# An antibody Fv against an Azospirillum ribbon-helix-helix protein

The target is a ribbon-helix-helix domain-containing protein from Azospirillum.

Target sequence: MICRNIRVNGRRTSLRMEQDIWDAVDDVARRRCLSVTELVSEIDNQRGNAGLTAELRVYVLGYYRKVIDRLDSYGMTRAAMIRSSEHAAEHTTLQ

Starting Fv, numbered sequentially along each chain: VH: DVQLQESGPGLVKPSQSLSLTCTVTGYSSSGRLVDNWIRQFPGNELEWMGYINIYGETGYNPSLKSRISITRDTSKNQFFLQLNPVTTEDTATYYCARLDIDSGALEYWGQGTLVTVSA VL: DIKMTQSPSLMSASPGEKVTMTCSASSSISDIYWYQQKPRSSPKPWIYLTSNLASGVPARFSGSGSGTSYSLTISSMEAEDAATYYCQQDKNGRLTFGAGTKLEIK

Here is the predicted structure of the unmutated complex.
Amino acid sequence: MICRNIRVNGRRTSLRMEQDIWDAVDDVARRRCLSVTELVSEIDNQRGNAGLTAELRVYVLGYYRKVIDRLDSYGMTRAAMIRSSEHAAEHTTLQ
Amino acid sequence: DVQLQESGPGLVKPSQSLSLTCTVTGYSSSGRLVDNWIRQFPGNELEWMGYINIYGETGYNPSLKSRISITRDTSKNQFFLQLNPVTTEDTATYYCARLDIDSGALEYWGQGTLVTVSA
Amino acid sequence: DIKMTQSPSLMSASPGEKVTMTCSASSSISDIYWYQQKPRSSPKPWIYLTSNLASGVPARFSGSGSGTSYSLTISSMEAEDAATYYCQQDKNGRLTFGAGTKLEIK
């Protein structure tokens, strides 16, 4: 667990999360062309009663899953290639 | 920076084939790209036609699937649209556009080319 | 296929007014994309992933929404914002667009 002090919507906030989660937050912020402060503030504004760190974990996981889903949809993953091979074999068998 | 440009005949007769080329120039920093054809009808409605990925795999709008073929030539940095046969309802401005998988956005668009299908 | 319904089809705003336009999906989607198109020009990416401004888009623009209901907001209308705005979804790699909202300056 790593503690970082971040200004969230103008307030200094102390957050504790695993190193891998901080790495994901930093990576997603970079990919979105946001500072970590901007990203965390955006998630803070959108959360209901859930804790900020819990929402950040869900958010980064969802972000990566969406990228993987797009790769799948456009035939650019091993899973998509396996599905394509199964469809070709199924089509050939039915004929 | 990446630039896309459509080229091909502006006038096609009904029942014939529409063939367009998209030429891509410039540098892309990402290898996670999907190239698309999109058309805009005279009433300004946009219709996605299909994609081709870097491996040459395609996916098509089901409404066009029997008539559309998208291919590419990586040596010339080009990809192609073939729509056969065409009717006057295929009259539209045709765009090629490049999708960035990371953002999911159609980030780069060509200037568009008007294709009129008329006897 | 997921149908995208934009409302209104046409609207006007004076400089400085707040502008809000909406886009509804026929079933739940994860994110929406917005494009700005001016006459005789190709569409430009404007907002991606529901709320992320594309490069060069002024900070007066914002996007929001979830599920089936999404919006684009301009906090203070400027003359250069007059354009047609299209929303788009990409669920399952099948792209569908709204019919557009034409925004005019008064």

All structures and binding effects here are computed rather than measured, and may be mistaken.

## CDR-L1 and the heavy-chain loops

The first step, light D31E, leaves predicted binding essentially unchanged. Asp31 in CDR-L1 forms a salt bridge with target Lys66, and the longer glutamate keeps it while also resting against the lysine. Either acid seems to serve, and the starting Fv remains the working design.

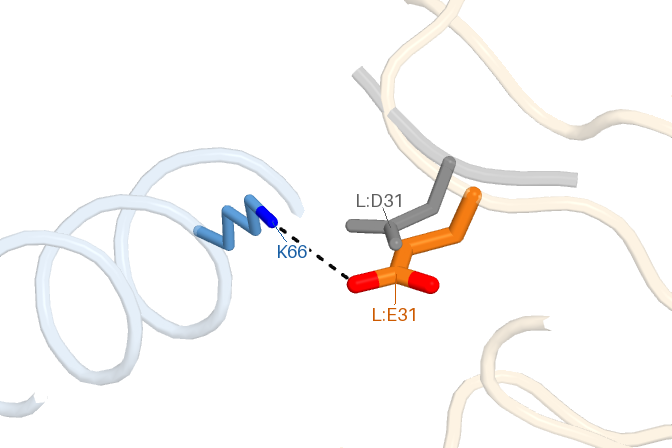
Light D31E beside target Lys66, with the old side chain gray, the new one orange and target residues blue. Dashes in these pictures mark polar contacts in a single prediction; the discussion ignores those that don't recur across predictions.

Heavy Y51N with heavy L99A is predicted to bind far worse. Tyr51 in CDR-H2 and Leu99 in CDR-H3 both lie against target Tyr74, and Tyr51 also hydrogen-bonds to the backbone of target Ser73. The variant has no reliable pose, so its contacts cannot be read. Shrinking both side chains probably strips away much of the surface that holds the target's ring. Neither mutation is kept.

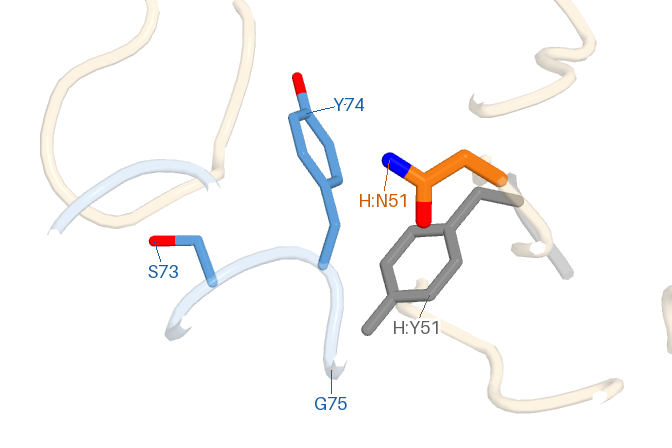
Heavy Y51N with target Ser73, Tyr74 and Gly75.

Heavy R32K is predicted to improve binding and enters the working design. In CDR-H1, the arginine sits close to target Arg31, putting like charges together, whereas the lysine makes no consistent contact with the target. Lysine is still positive, so the likely benefit is that its charge settles farther away.

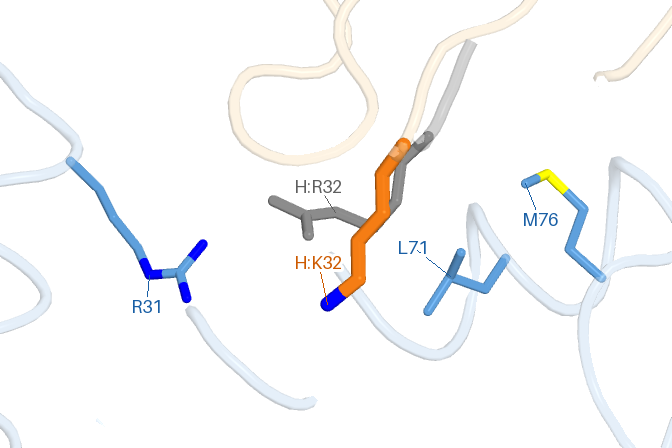
Heavy R32K with target Arg31, Leu71 and Met76.

With heavy Y51H and heavy I101L, predicted binding is reduced. His51 still meets target Tyr74 but lacks the hydrogen bond to the target Ser73 backbone. In CDR-H3, Leu101 keeps the isoleucine's backbone hydrogen bond to target Arg70 and its packing against target Arg70, Leu71 and Tyr74, and it adds target Met76. The visible loss is at heavy position 51, but the change in branching at 101 could matter too. Both are dropped.

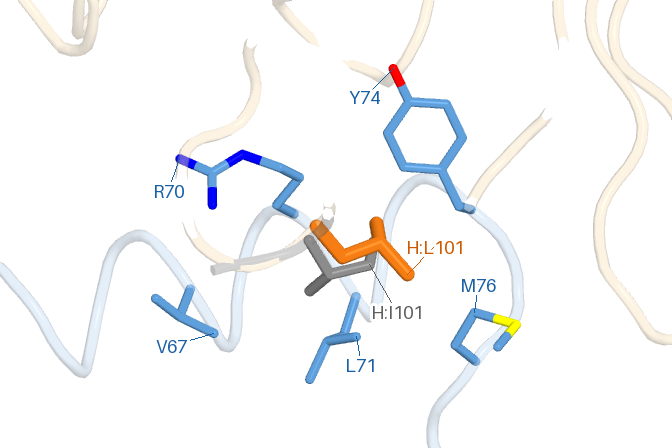
Heavy I101L among target Val67, Arg70, Leu71, Tyr74 and Met76.

## CDR-L2, CDR-L3 and CDR-H3

The next step pairs light N52A with light G93A, and is predicted to bind better. Asn52 in CDR-L2 hydrogen-bonds to target Arg32 and lies against it, while alanine only grazes it. In CDR-L3, the methyl group of Ala93 turns a glancing contact with target Ser73 and Tyr74 into real packing. Filling that small space is a plausible source of the gain, though the mutations are not tried separately. Both are carried forward.

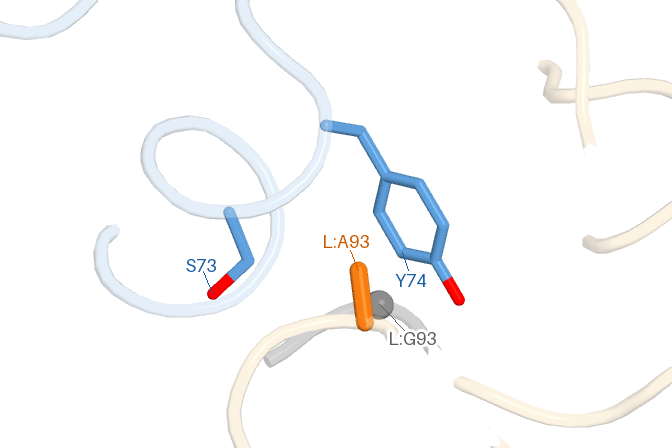
Light G93A beside target Ser73 and Tyr74.

Heavy G104W is predicted to impair binding. The glycine in CDR-H3 hardly reaches target Arg70, whereas tryptophan covers target Arg70, Leu71 and Tyr74. Light Asp31 and Asp90 also gain salt bridges to that arginine. However, heavy Ile101 loses its backbone hydrogen bond to Arg70 and its packing on Arg70 and Leu71. The indole appears to displace a neighbour that already fits well, and the glycine stays.

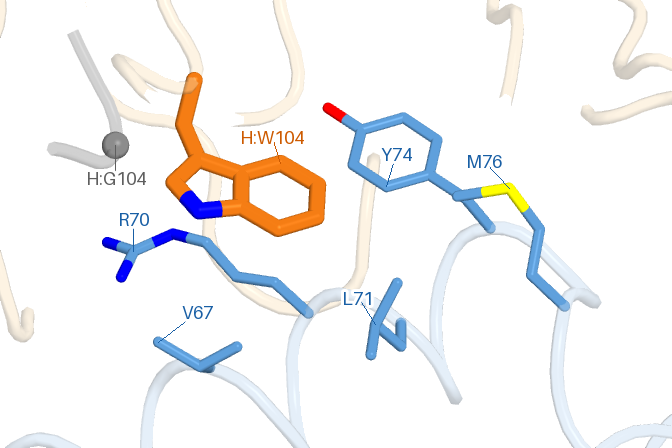
Heavy G104W among target Val67, Arg70, Leu71, Tyr74 and Met76.

One residue earlier in the loop, heavy S103D leaves predicted binding about the same. An acid near target Arg70 could in principle pair with it, but the aspartate only brushes it, as the serine does. Light Ser51 picks up a hydrogen bond to target Gln46, with no evident benefit. The mutation is not kept.

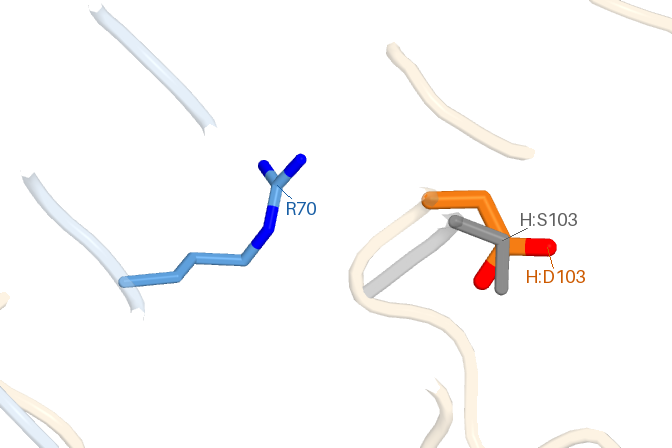
Heavy S103D near target Arg70.

For heavy D100R with light Y48I, predicted binding is improved, and both join the working design. Asp100 in CDR-H3 has no lasting target contact, but arginine reaches far enough to hydrogen-bond to the backbone of target Arg31. A backbone carbonyl can accept such a bond even on a positively charged residue. In the light framework, Ile48 gives up the tyrosine's faint contact with target Arg32.

The surroundings shift as well. Heavy Lys32 gains packing on target Met76, light Leu49 moves from target Tyr63 to Arg32, and light Ser51 bonds to target Gln46. Heavy Tyr55 leaves target Met81, and heavy Asp102 loses its backbone bond to target Arg70. The gain may therefore reflect the whole rearrangement.

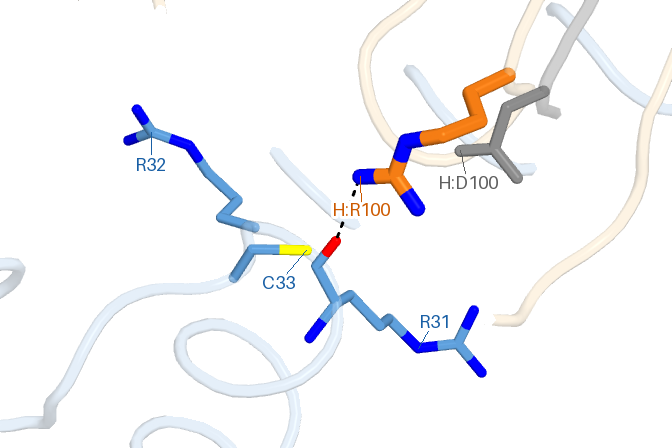
Heavy D100R with target Arg31, Arg32 and Cys33.

## The heavy-chain loops and their light-chain neighbours

Heavy V34P with heavy Y55N is predicted to bind worse. Proline in CDR-H1 keeps the valine's contact with target Tyr74. In CDR-H2, asparagine loses the tyrosine's packing on target Met76 and only skims target Gly75 and Met81. Heavy Ile54 also comes away from Met76, and heavy Lys32 from both Met76 and target Leu71. The methionine seems to need this nonpolar cover, although proline may also distort its own loop. The pair is set aside.

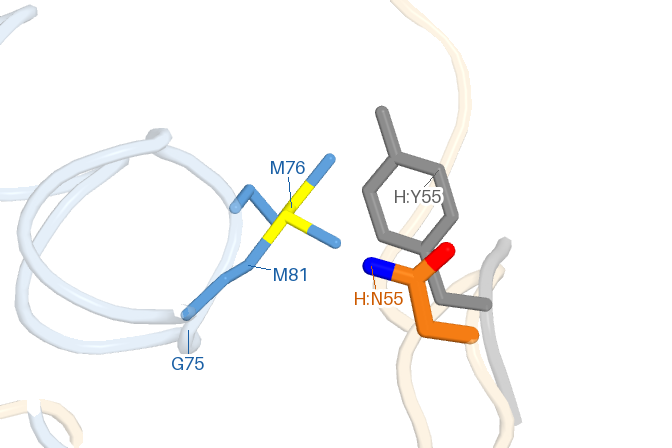
Heavy Y55N with target Gly75, Met76 and Met81.

Heavy D102K with light L95I is predicted to impair binding severely, and is discarded. Asp102 in CDR-H3 lies against target Arg31, forms a salt bridge with it, and makes a backbone hydrogen bond to target Tyr63. Lysine keeps only the backbone bond, and heavy Arg100 loses its hold on Arg31 too. Light position 95 in CDR-L3 is barely in reach of target Tyr74 with either side chain, so the charge reversal beside an arginine is the likelier cause.

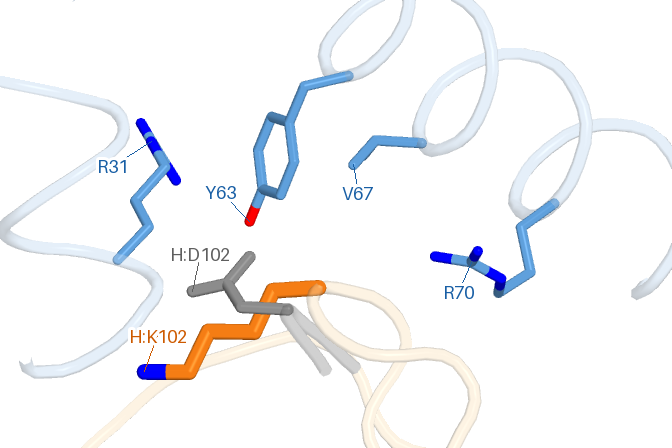
Heavy D102K with target Arg31, Tyr63, Val67 and Arg70.

With heavy D102W and light L49W, predicted binding is reduced. Trp102 keeps the backbone bond and packs against target Arg31 and Val67, but it cannot form the salt bridge. Trp49 in CDR-L2 adds target Tyr63 to the leucine's contact with target Arg32, and light Asp90 pairs with target Arg70. Either these gains fail to replace the lost charge pair or the bulky rings carry a cost of their own. Neither mutation is kept.

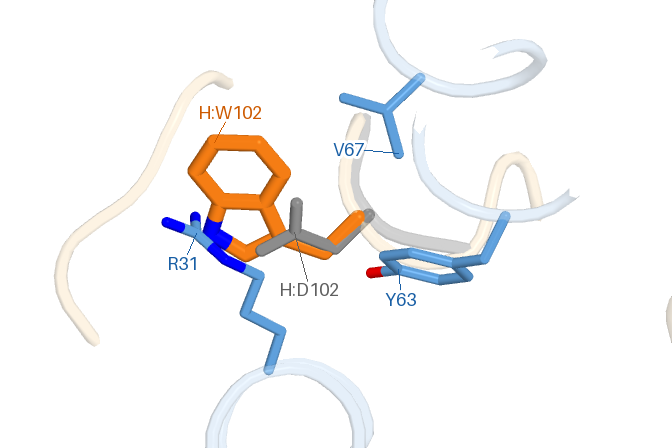
Heavy D102W with target Arg31, Tyr63 and Val67.

Heavy V34Y with heavy I101W is predicted to bind much worse. Val34 touches target Tyr74, and Ile101 fits against target Arg70, Leu71, Tyr74 and Met76. The variant cannot be placed with confidence, so crowding is only an inference, but large rings are unlikely to fit where compact side chains already meet the target. The working design stays as it is.

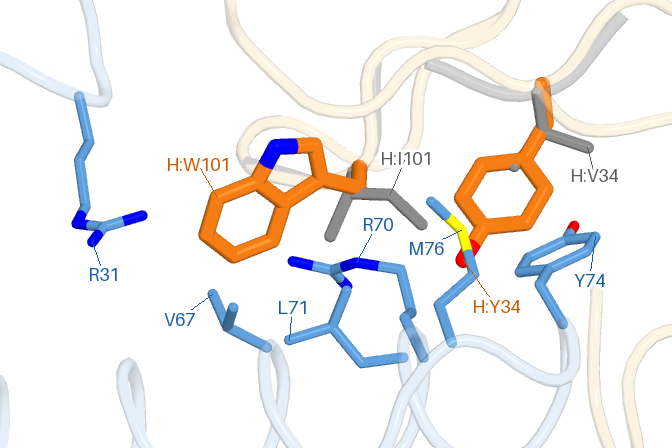
Heavy I101W and V34Y, laid onto the earlier design's pose, with target Arg31, Val67, Arg70, Leu71, Tyr74 and Met76.

Heavy D102S with light S51V is predicted to impair binding. Serine keeps the backbone bond to target Tyr63 but loses both the salt bridge and the packing with target Arg31, and the heavy Arg100 bond to that residue goes too. In CDR-L2, Val51 trades a hydrogen bond to target Gln46 for packing on target Glu42 and Gln46, polar partners for a nonpolar side chain. Either mutation could contribute, and both are dropped.

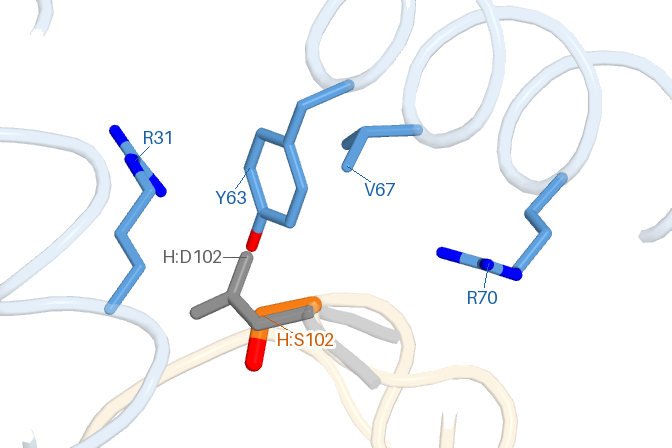
Heavy D102S with target Arg31, Tyr63, Val67 and Arg70.

## CDR-L3 and the charged contacts

Light D90L with light K91Y leaves predicted binding about level, and is not adopted. In CDR-L3, Asp90 only grazes target Arg70 and Tyr74, while leucine packs along the arginine. Neither residue at light position 91 engages the target consistently. Heavy Asp102 regains its backbone bond to Arg70, but light Tyr33 loses its own bond there. Heavy Ile101 also leaves target Met76, and light Asp31 no longer packs on target Lys66. The gains and losses appear to cancel.

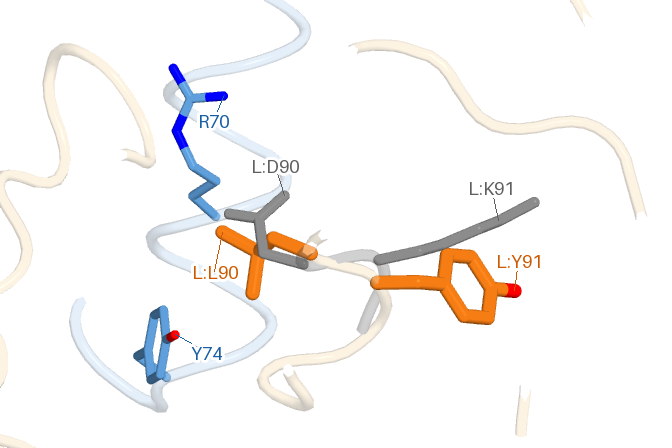
Light D90L and K91Y, with the old binder laid onto the new pose, near target Arg70 and Tyr74.

For light N92I, predicted binding is essentially unchanged. Both side chains sit at the fringe of target Ser73, probably too far out for polarity to matter. Light Asp90 gains a hydrogen bond and packing with target Tyr74 without a discernible payoff, and the asparagine stays.

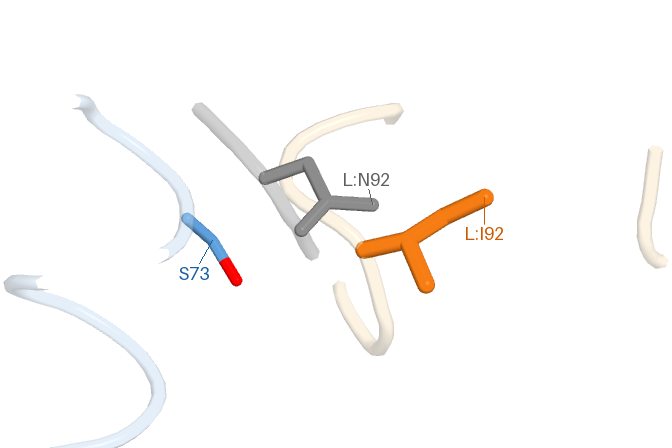
Light N92I near target Ser73.

Heavy D102Q with light D31E is predicted to bind worse, and is not kept. Gln102 preserves the packing on target Arg31 and the backbone bond to target Tyr63, and its side chain hydrogen-bonds to both, but the salt bridge is gone. Light Glu31 retains the aspartate's contacts with target Lys66. Since that mutation made little difference alone in the starting Fv, the loss most likely comes from heavy position 102, where neutral hydrogen bonds seem a poor substitute for charge.

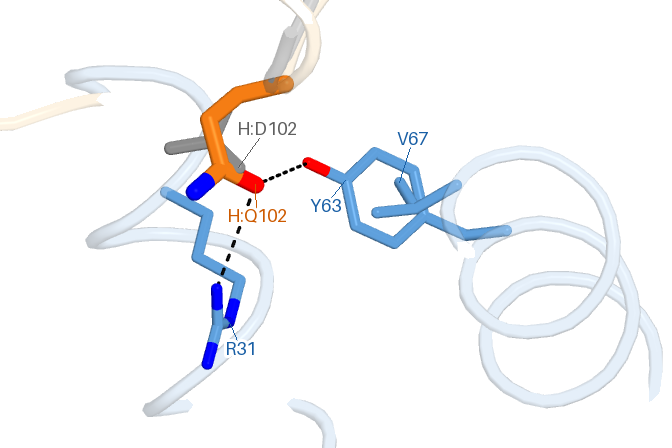
Heavy D102Q with target Arg31, Tyr63 and Val67.

## The whole interface

The best design carries heavy R32K and D100R with light Y48I, N52A and G93A. It is predicted to bind far better than the start, with a confidently modelled interface.

Final sequence: VH: DVQLQESGPGLVKPSQSLSLTCTVTGYSSSGKLVDNWIRQFPGNELEWMGYINIYGETGYNPSLKSRISITRDTSKNQFFLQLNPVTTEDTATYYCARLRIDSGALEYWGQGTLVTVSA VL: DIKMTQSPSLMSASPGEKVTMTCSASSSISDIYWYQQKPRSSPKPWIILTSALASGVPARFSGSGSGTSYSLTISSMEAEDAATYYCQQDKNARLTFGAGTKLEIK

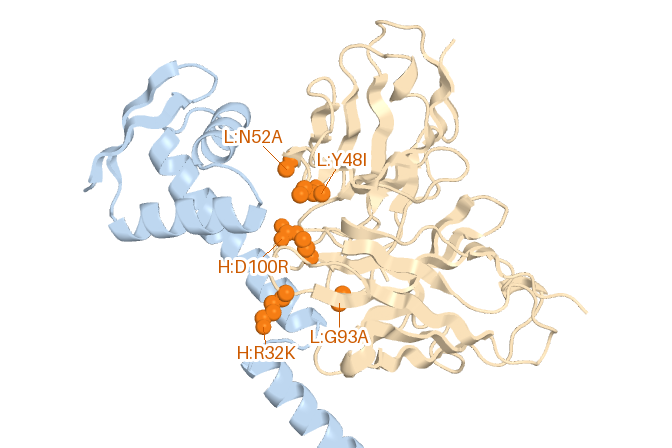
The final complex, with the target pale blue, the binder pale orange and side chains that differ from the start as orange spheres.

The predictions favor a close, largely nonpolar fit around target Leu71, Tyr74 and Met76. Tyr74 is enclosed by heavy Val34, Tyr51, Leu99 and Ile101 and light Ala93, with heavy Asn53 bonded to its backbone. Heavy Ile54 and Tyr55 help cover Met76, and heavy Lys32 and Ile101 reach both it and Leu71. Variants that shrink the heavy-chain tyrosines, or put tryptophan at heavy 101 or 104, are predicted to bind worse.

On the target's basic side, the predictions favor aspartate at heavy 102 facing target Arg31, and either acid at light 31 facing target Lys66. Every replacement of heavy Asp102 comes with reduced predicted binding, though each has a partner mutation, and the largest drop accompanies a positive charge. Lysine is preferred to arginine at heavy 32, yet arginine suits heavy 100, where it reaches the target backbone. Hydrogen bonds from light Tyr33 and the heavy Ile101 backbone to target Arg70, and from light Ser51 to target Gln46, complete the site. The things to avoid are like charges beside the target Arg31 side chain and added bulk that displaces existing contacts.